# Shaping a minibinder against a DUF4440 protein

The target was a DUF4440 domain-containing protein from Alphaproteobacteria: MERVDPASPLGRELLAFEEARKAALIAADIEMLDRILADDLQHIHSSGQLHGKADFIAHVQRMGGFLSIERGEILLHSDGQTALIVGPTINRVRRIETGEIATLEGMGTVVAIRGPAGWQVLLSQITLARRAS

The starting design was a minibinder of 87 residues: NFRGRRLTEAELEDIVMAHDRRLHRAVDELYENPRMRGLSEAQQRAILRRILQRKDREFLREFLRESGSRENARRLERAMRRLPPGF

Predicted starting complex, target first:
């Protein structure tokens, strides 16, 4: 695994993939999610709950997608077949039970694998920032 | 009035996050129920909202009963509204 320059061809490709991931989650684009999420996806929610691909897509569908996903500076590492996309994230969502907006802020981690049709998410998680302790 | 130990903010947050995990598992189980089939999206969302609200109320009631602390229960309820849901 080597650090990837974001301005390199591979860096631009990975950043474009990250933008596509964000857009699909915001739009709750189920067809795109089916294509860009690996069949053996592991998604770890901020609460610690683990979802596979089908459960995670159903979750996104039920919540109606994210209101926004804002990434800070992203660090990229790759060997050409696997990529680490790591950096700050601020995710805003609508609570189902109240309709109120909630903000999740922390470090977002995406592990992607290169498939025949392009990159796919193998693992995604958010580690919520702060709470001293 | 109950004389319980004042929980730290970290302890309250841990309790809220554990409850959130249980809520999300319950939602997954609800949507696996065949009785949800044939309902419109609006009907499914209404059922979901009712279940989440009921489970929050039951959680707070149980917490109050077990801890006996109205102060910690009020603080827990505020934390539930402030902290992010499971993503």

The binder's first helix lay across the target's S47, G48 and Q49 and extended toward H51 and R62. Its third helix met the target loop carrying I96 and E97, while its C-terminal tail rested against strand residues including R95, L104 and L128.

All structures and binding effects here were inferred by computation, and none was observed experimentally. Each round made one replacement in the parent, meaning the best design up to that point.

## Round 1: M17F

M17, in the binder's first helix, rested against target S47. Phenylalanine gave a predicted gain and was carried forward. The ring kept that contact and also reached target L128, so added nonpolar packing probably helped. Elsewhere, binder E13 gained a salt bridge to target R130, and binder D28 lost its hydrogen bond to Q49.

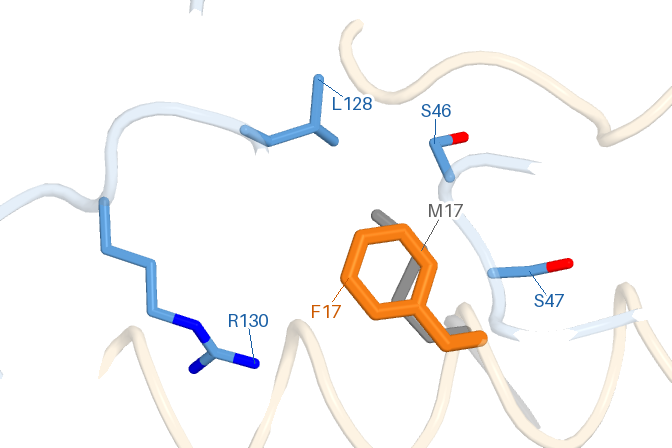
M17F near target S47 and L128, with the old side chain gray, the new one orange and target residues blue. The close-ups each come from a single predicted structure, whose polar contacts are dashed; a bond that most other predictions lack is treated as absent in the text.

## Round 2: P85T

The binder's tail residue P85 lay against target R95. Threonine was computed to be unfavorable. It only grazed R95, and the neighboring P84 lost target L128. Proline restricts the backbone, so removing it may have loosened the tail.

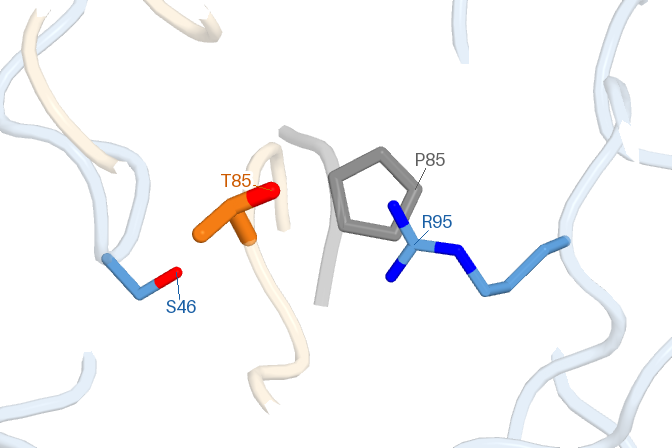
P85T beside target S46 and R95.

## Round 3: R82H

R82, in the binder's fourth helix, sat near the similarly charged target R131. Histidine came out behind in the prediction. Easing that repulsion might have been expected to help, but the variant could not be placed reliably, leaving the loss unexplained.

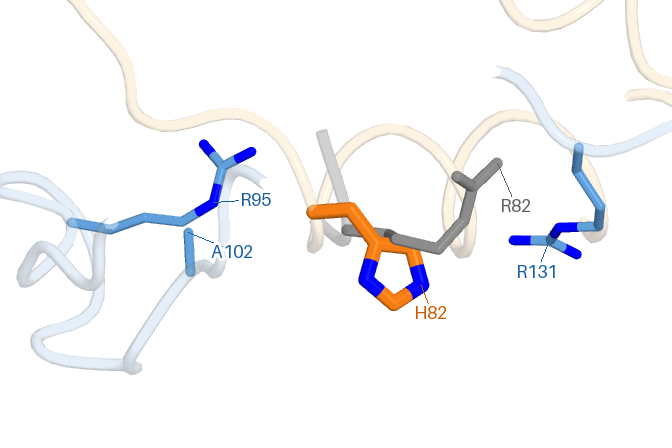
R82H with target R95, A102 and R131.

## Round 4: D20T

D20, in the binder's first helix, touched target S47 and hydrogen-bonded to it. Threonine left the prediction essentially unchanged, and the parent stayed. T20 kept the packing without the bond, suggesting that the bond contributed little.

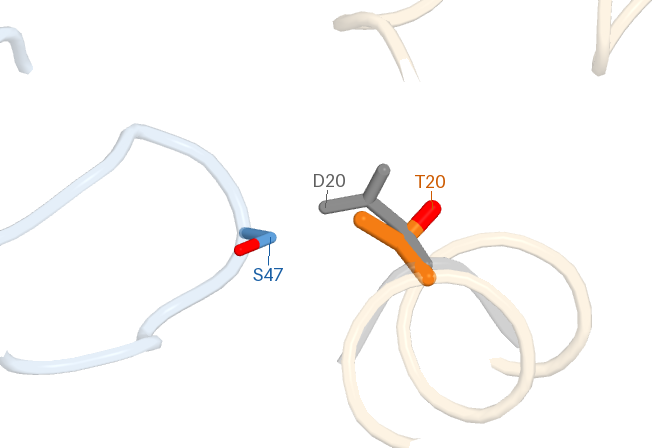
D20T next to target S47.

## Round 5: L83R

The binder's L83, in the tail, made a hydrogen bond from its backbone to target R95. Arginine brought a large predicted loss. The modelled complex was too uncertain to interpret, although a positive charge so close to R95 could have been repelled.

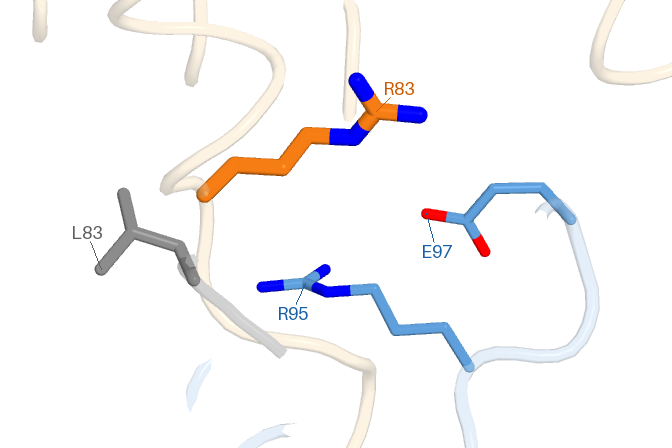
L83R with target R95 and E97.

## Round 6: E41R

E41, in the binder's third helix, only brushed target Q61. Arginine was favored by the calculation and joined M17F in the parent. It made equally scant contact with Q61, so the contacts did not explain the gain. The charge reversal may have acted at longer range or within the binder.

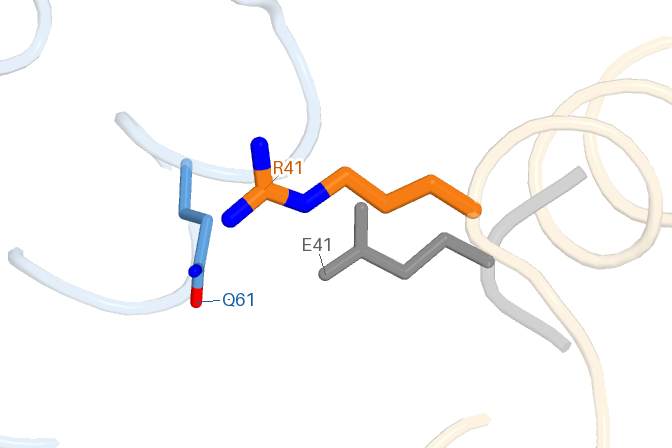
E41R near target Q61.

## Round 7: R49I

From the binder's third helix, R49 lay along target I96 and E97. Isoleucine produced a predicted loss. It hardly reached either residue, which suggested that arginine's length, and perhaps its positive charge near E97, suited this loop.

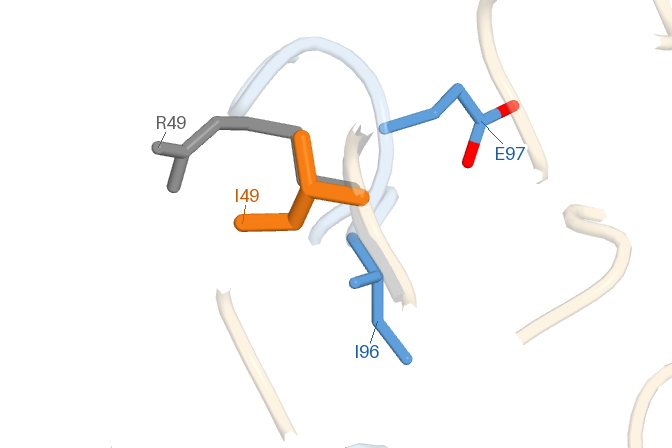
R49I opposite target I96 and E97.

## Round 8: D20L

Leucine replaced binder D20, which was still packed against and hydrogen-bonded to target S47. The calculation disfavored it. L20 had little contact with S47, though binder H24 gained a hydrogen bond to Q49. Since threonine had shed the S47 bond without cost, a poor fit for leucine was the likelier cause.

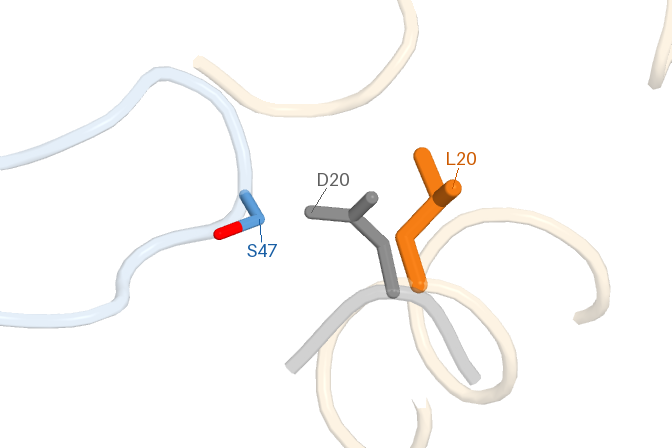
D20L beside target S47.

## Round 9: R41Y

The binder's R41, at the fringe of target Q61, became tyrosine. This design came out far behind in the prediction. Yet Y41 both packed against Q61 and hydrogen-bonded to it. The contacts offered no explanation, a reminder that an added interaction need not improve a design.

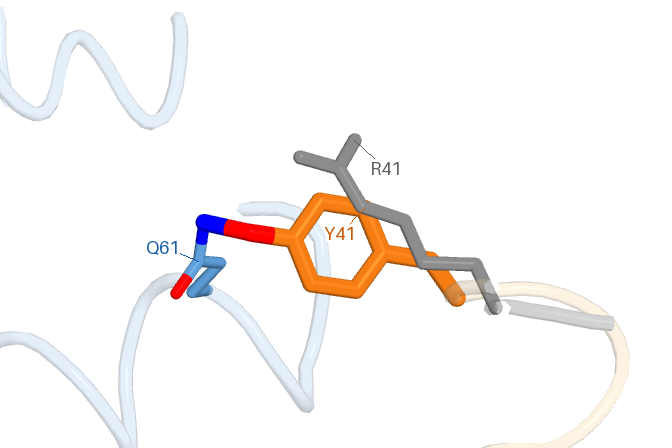
R41Y next to target Q61.

## Round 10: F87E

F87, the binder's last residue, leaned on target H59 in this parent. Glutamate was computed to be strongly unfavorable. Its backbone hydrogen-bonded to target H45 and H59, but the residue lay against F66 and L104. Drawing a charge out of water into such nonpolar surroundings was probably costly, as was losing the ring.

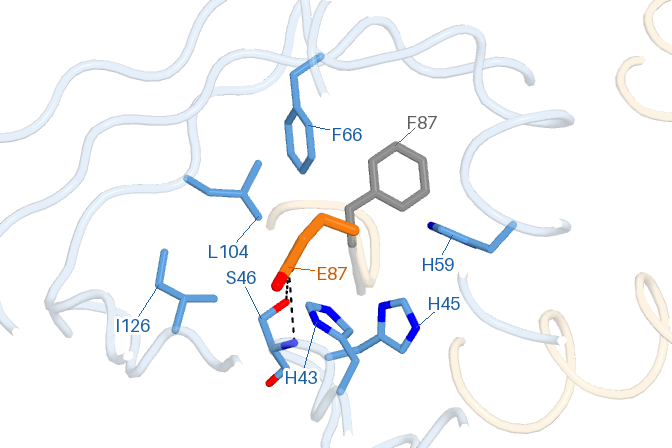
F87E among target H45, H59, F66 and L104.

## Round 11: D20Q

Glutamine, longer and uncharged, took the place of binder D20 and its hydrogen bond to target S47. The predicted result was about level, so aspartate remained. Q20 scarcely met S47, much like leucine, hinting that polarity mattered more here than contact did.

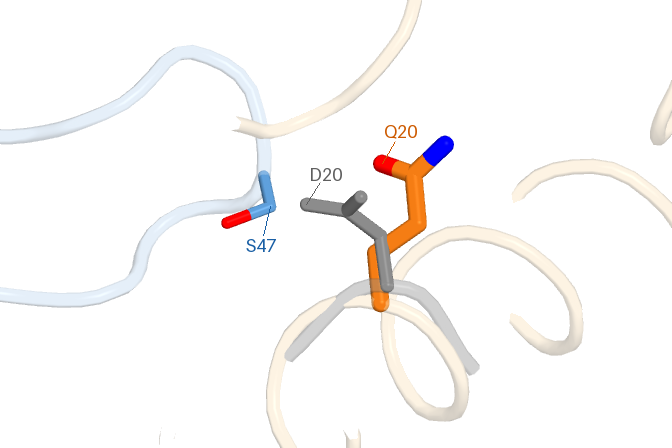
D20Q near target S47.

## Round 12: R21S

R21, in the binder's first helix, stretched over target S47, G48 and Q49 and hydrogen-bonded to the S47 backbone. A large predicted loss followed its replacement by serine. S21 kept the bond but lost the packing, while binder F17 lost its contact with S47 and D20 its bond. The long side chain apparently helped seat this part of the helix.

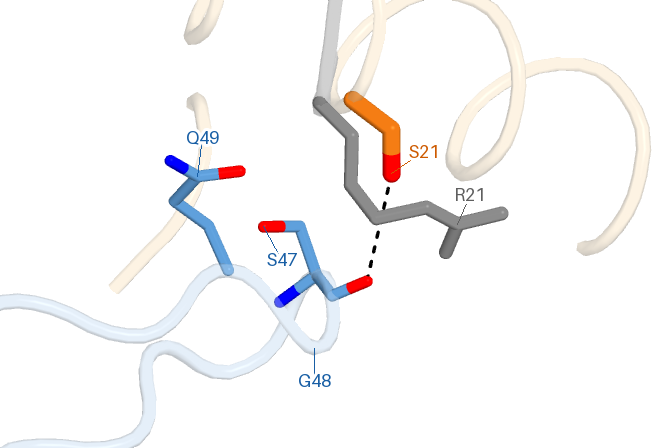
R21S with target S47, G48 and Q49.

## Round 13: H24F

One helical turn along, binder H24 touched target H45 and Q49. Phenylalanine came out far ahead in the prediction and entered the parent. It kept both contacts and added target H51 and H59, so the nonpolar ring probably filled this histidine-lined patch better.

The tail also shifted, with P85 reaching target L104 and the G86 backbone bonding to S47. Binder D20 let go of S47, consistent with that contact being dispensable.

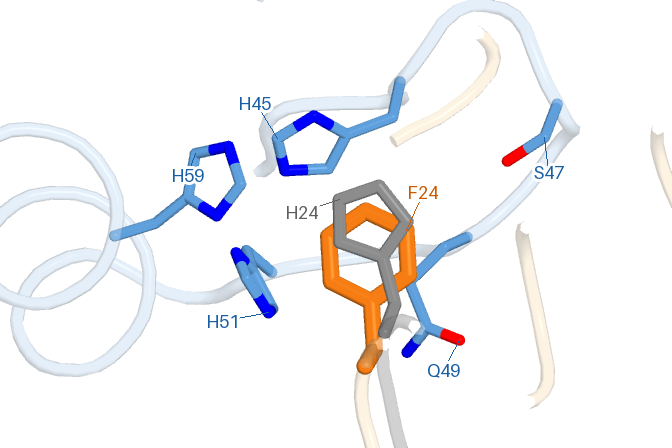
H24F among target H45, Q49, H51 and H59.

## Round 14: F87V

Binder F87 now rested on target M63, with its backbone hydrogen-bonded to H59. Valine was strongly disfavored by the calculation. It touched target H59 and V93 instead, giving up both M63 and the bond. Valine was presumably too short to stand in for the ring.

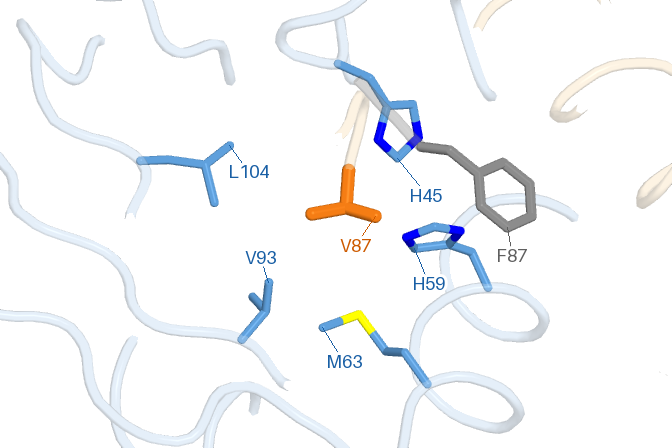
F87V with target H59, M63 and V93.

## Round 15: L52I

L52, in the binder's third helix, sat against target I96. Its isomer isoleucine caused a large predicted loss. I52 contacted E97 instead, and binder F24 lost target H45, Q49 and H51 while picking up M63. Branching closer to the backbone may have shifted how the whole binder sat.

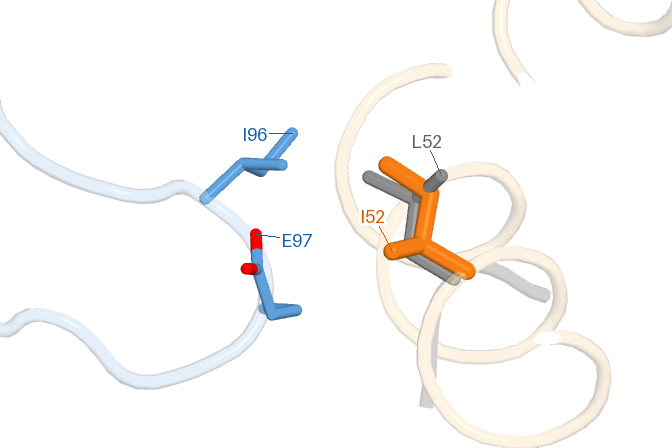
L52I beside target I96 and E97.

## Round 16: F87I

Isoleucine replaced binder F87, whose partners were target M63 and H59. It fell far behind the parent in the prediction. I87 only skimmed H59, M63 and I96. Together with valine, this suggested that hydrophobicity alone was insufficient and that the ring's size or flat shape mattered.

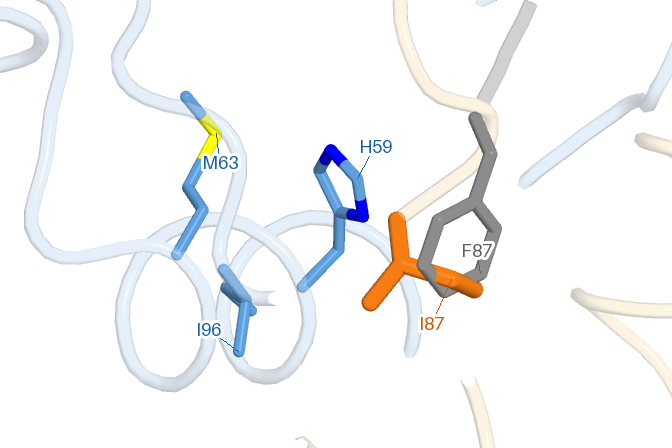
F87I near target H59, M63 and I96.

## Round 17: P84A

P84, in the binder's tail, bridged target L104 and L128. Alanine was computed to be unfavorable. It retained only L104, while binder P85 lost target A102 and G86 lost its bond to S47. Proline likely supplied both packing surface and a backbone shape that positioned its neighbors.

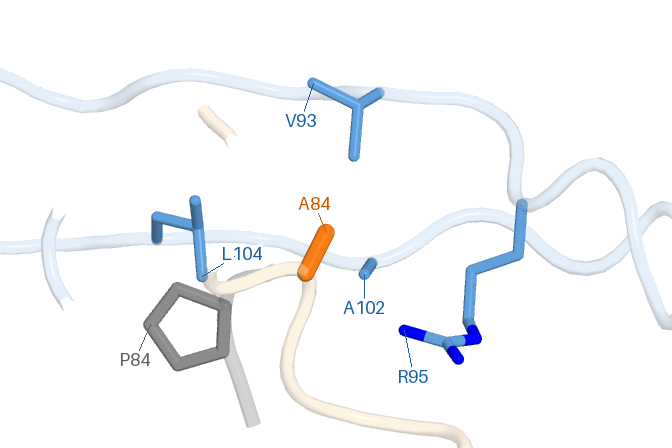
P84A near target R95, A102 and L104, with the old binder laid onto the new pose.

## Round 18: F24Y

Binder F24 nestled among target H45, Q49, H51 and H59, and tyrosine added just a hydroxyl. The predicted loss was large. Y24 lost H51 while keeping the other contacts. The patch may have lacked room for the hydroxyl, or a partner to compensate for burying it.

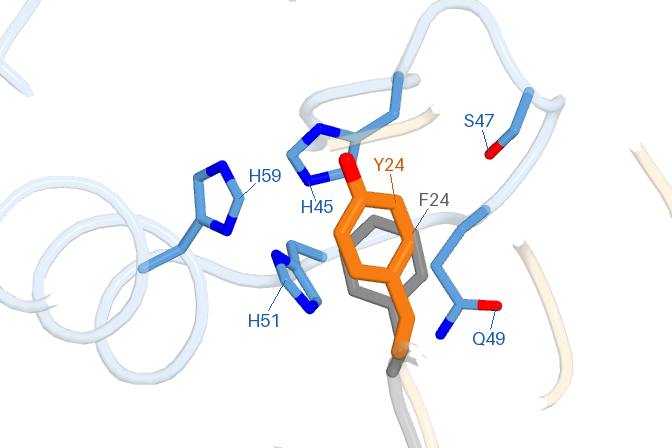
F24Y with target H45, Q49, H51 and H59.

## Round 19: F24N

Asparagine replaced the same binder ring, which touched target Q49 and the surrounding histidines. The calculation strongly disfavored it. N24 touched and hydrogen-bonded to Q49 but reached none of the histidines, and the tail contacts gained with H24F disappeared. A polar bond apparently could not substitute for broad aromatic packing.

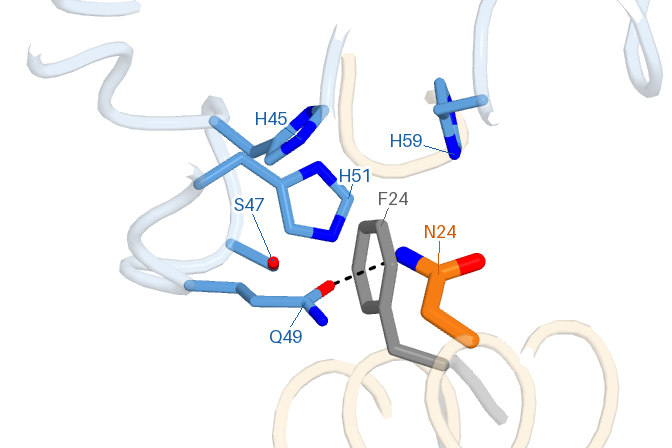
F24N beside target H45, Q49, H51 and H59.

## The final design

The best design carried M17F + H24F + E41R. It came out far ahead of the start in the prediction, with a confidently modelled interface.

Its sequence was: NFRGRRLTEAELEDIVFAHDRRLFRAVDELYENPRMRGLSRAQQRAILRRILQRKDREFLREFLRESGSRENARRLERAMRRLPPGF

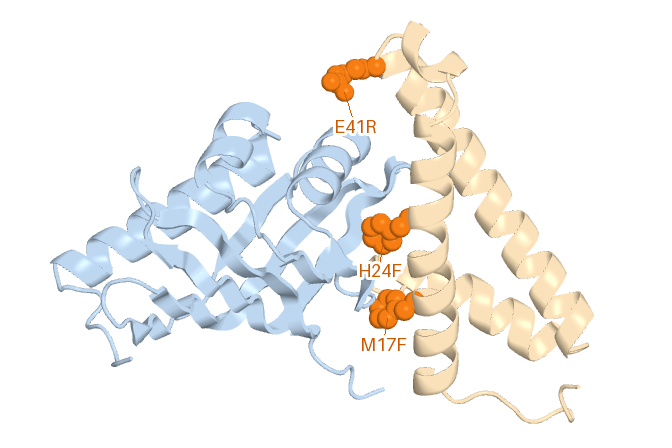
The final complex, with the target pale blue, the binder pale orange and side chains that differ from the start as orange spheres.

## What this target wants from a binder

On the binder's first helix, the predictions favored phenylalanine at 24, against target H45, Q49, H51 and H59, well above histidine, tyrosine or asparagine. They also favored phenylalanine at 17, reaching target L128, and a long arginine at 21, lying over S47 and Q49. Position 20 tolerated the polar residues tried, but not leucine.

On the third helix, the calculation preferred arginine at 49 and leucine at 52 against the target's I96 and E97 loop. It also preferred arginine at 41, for reasons the contacts did not reveal. Further along, it favored keeping binder R82, L83, the prolines at 84 and 85 over the target's strands, and an aromatic F87 near H59 and M63.

The predictions argued against shortening the interface arginines, replacing the tail prolines, putting charged side chains at 83 or 87, and using beta-branched residues at 52 or 87. They consistently favored well-fitted packing over a new hydrogen bond gained at its expense.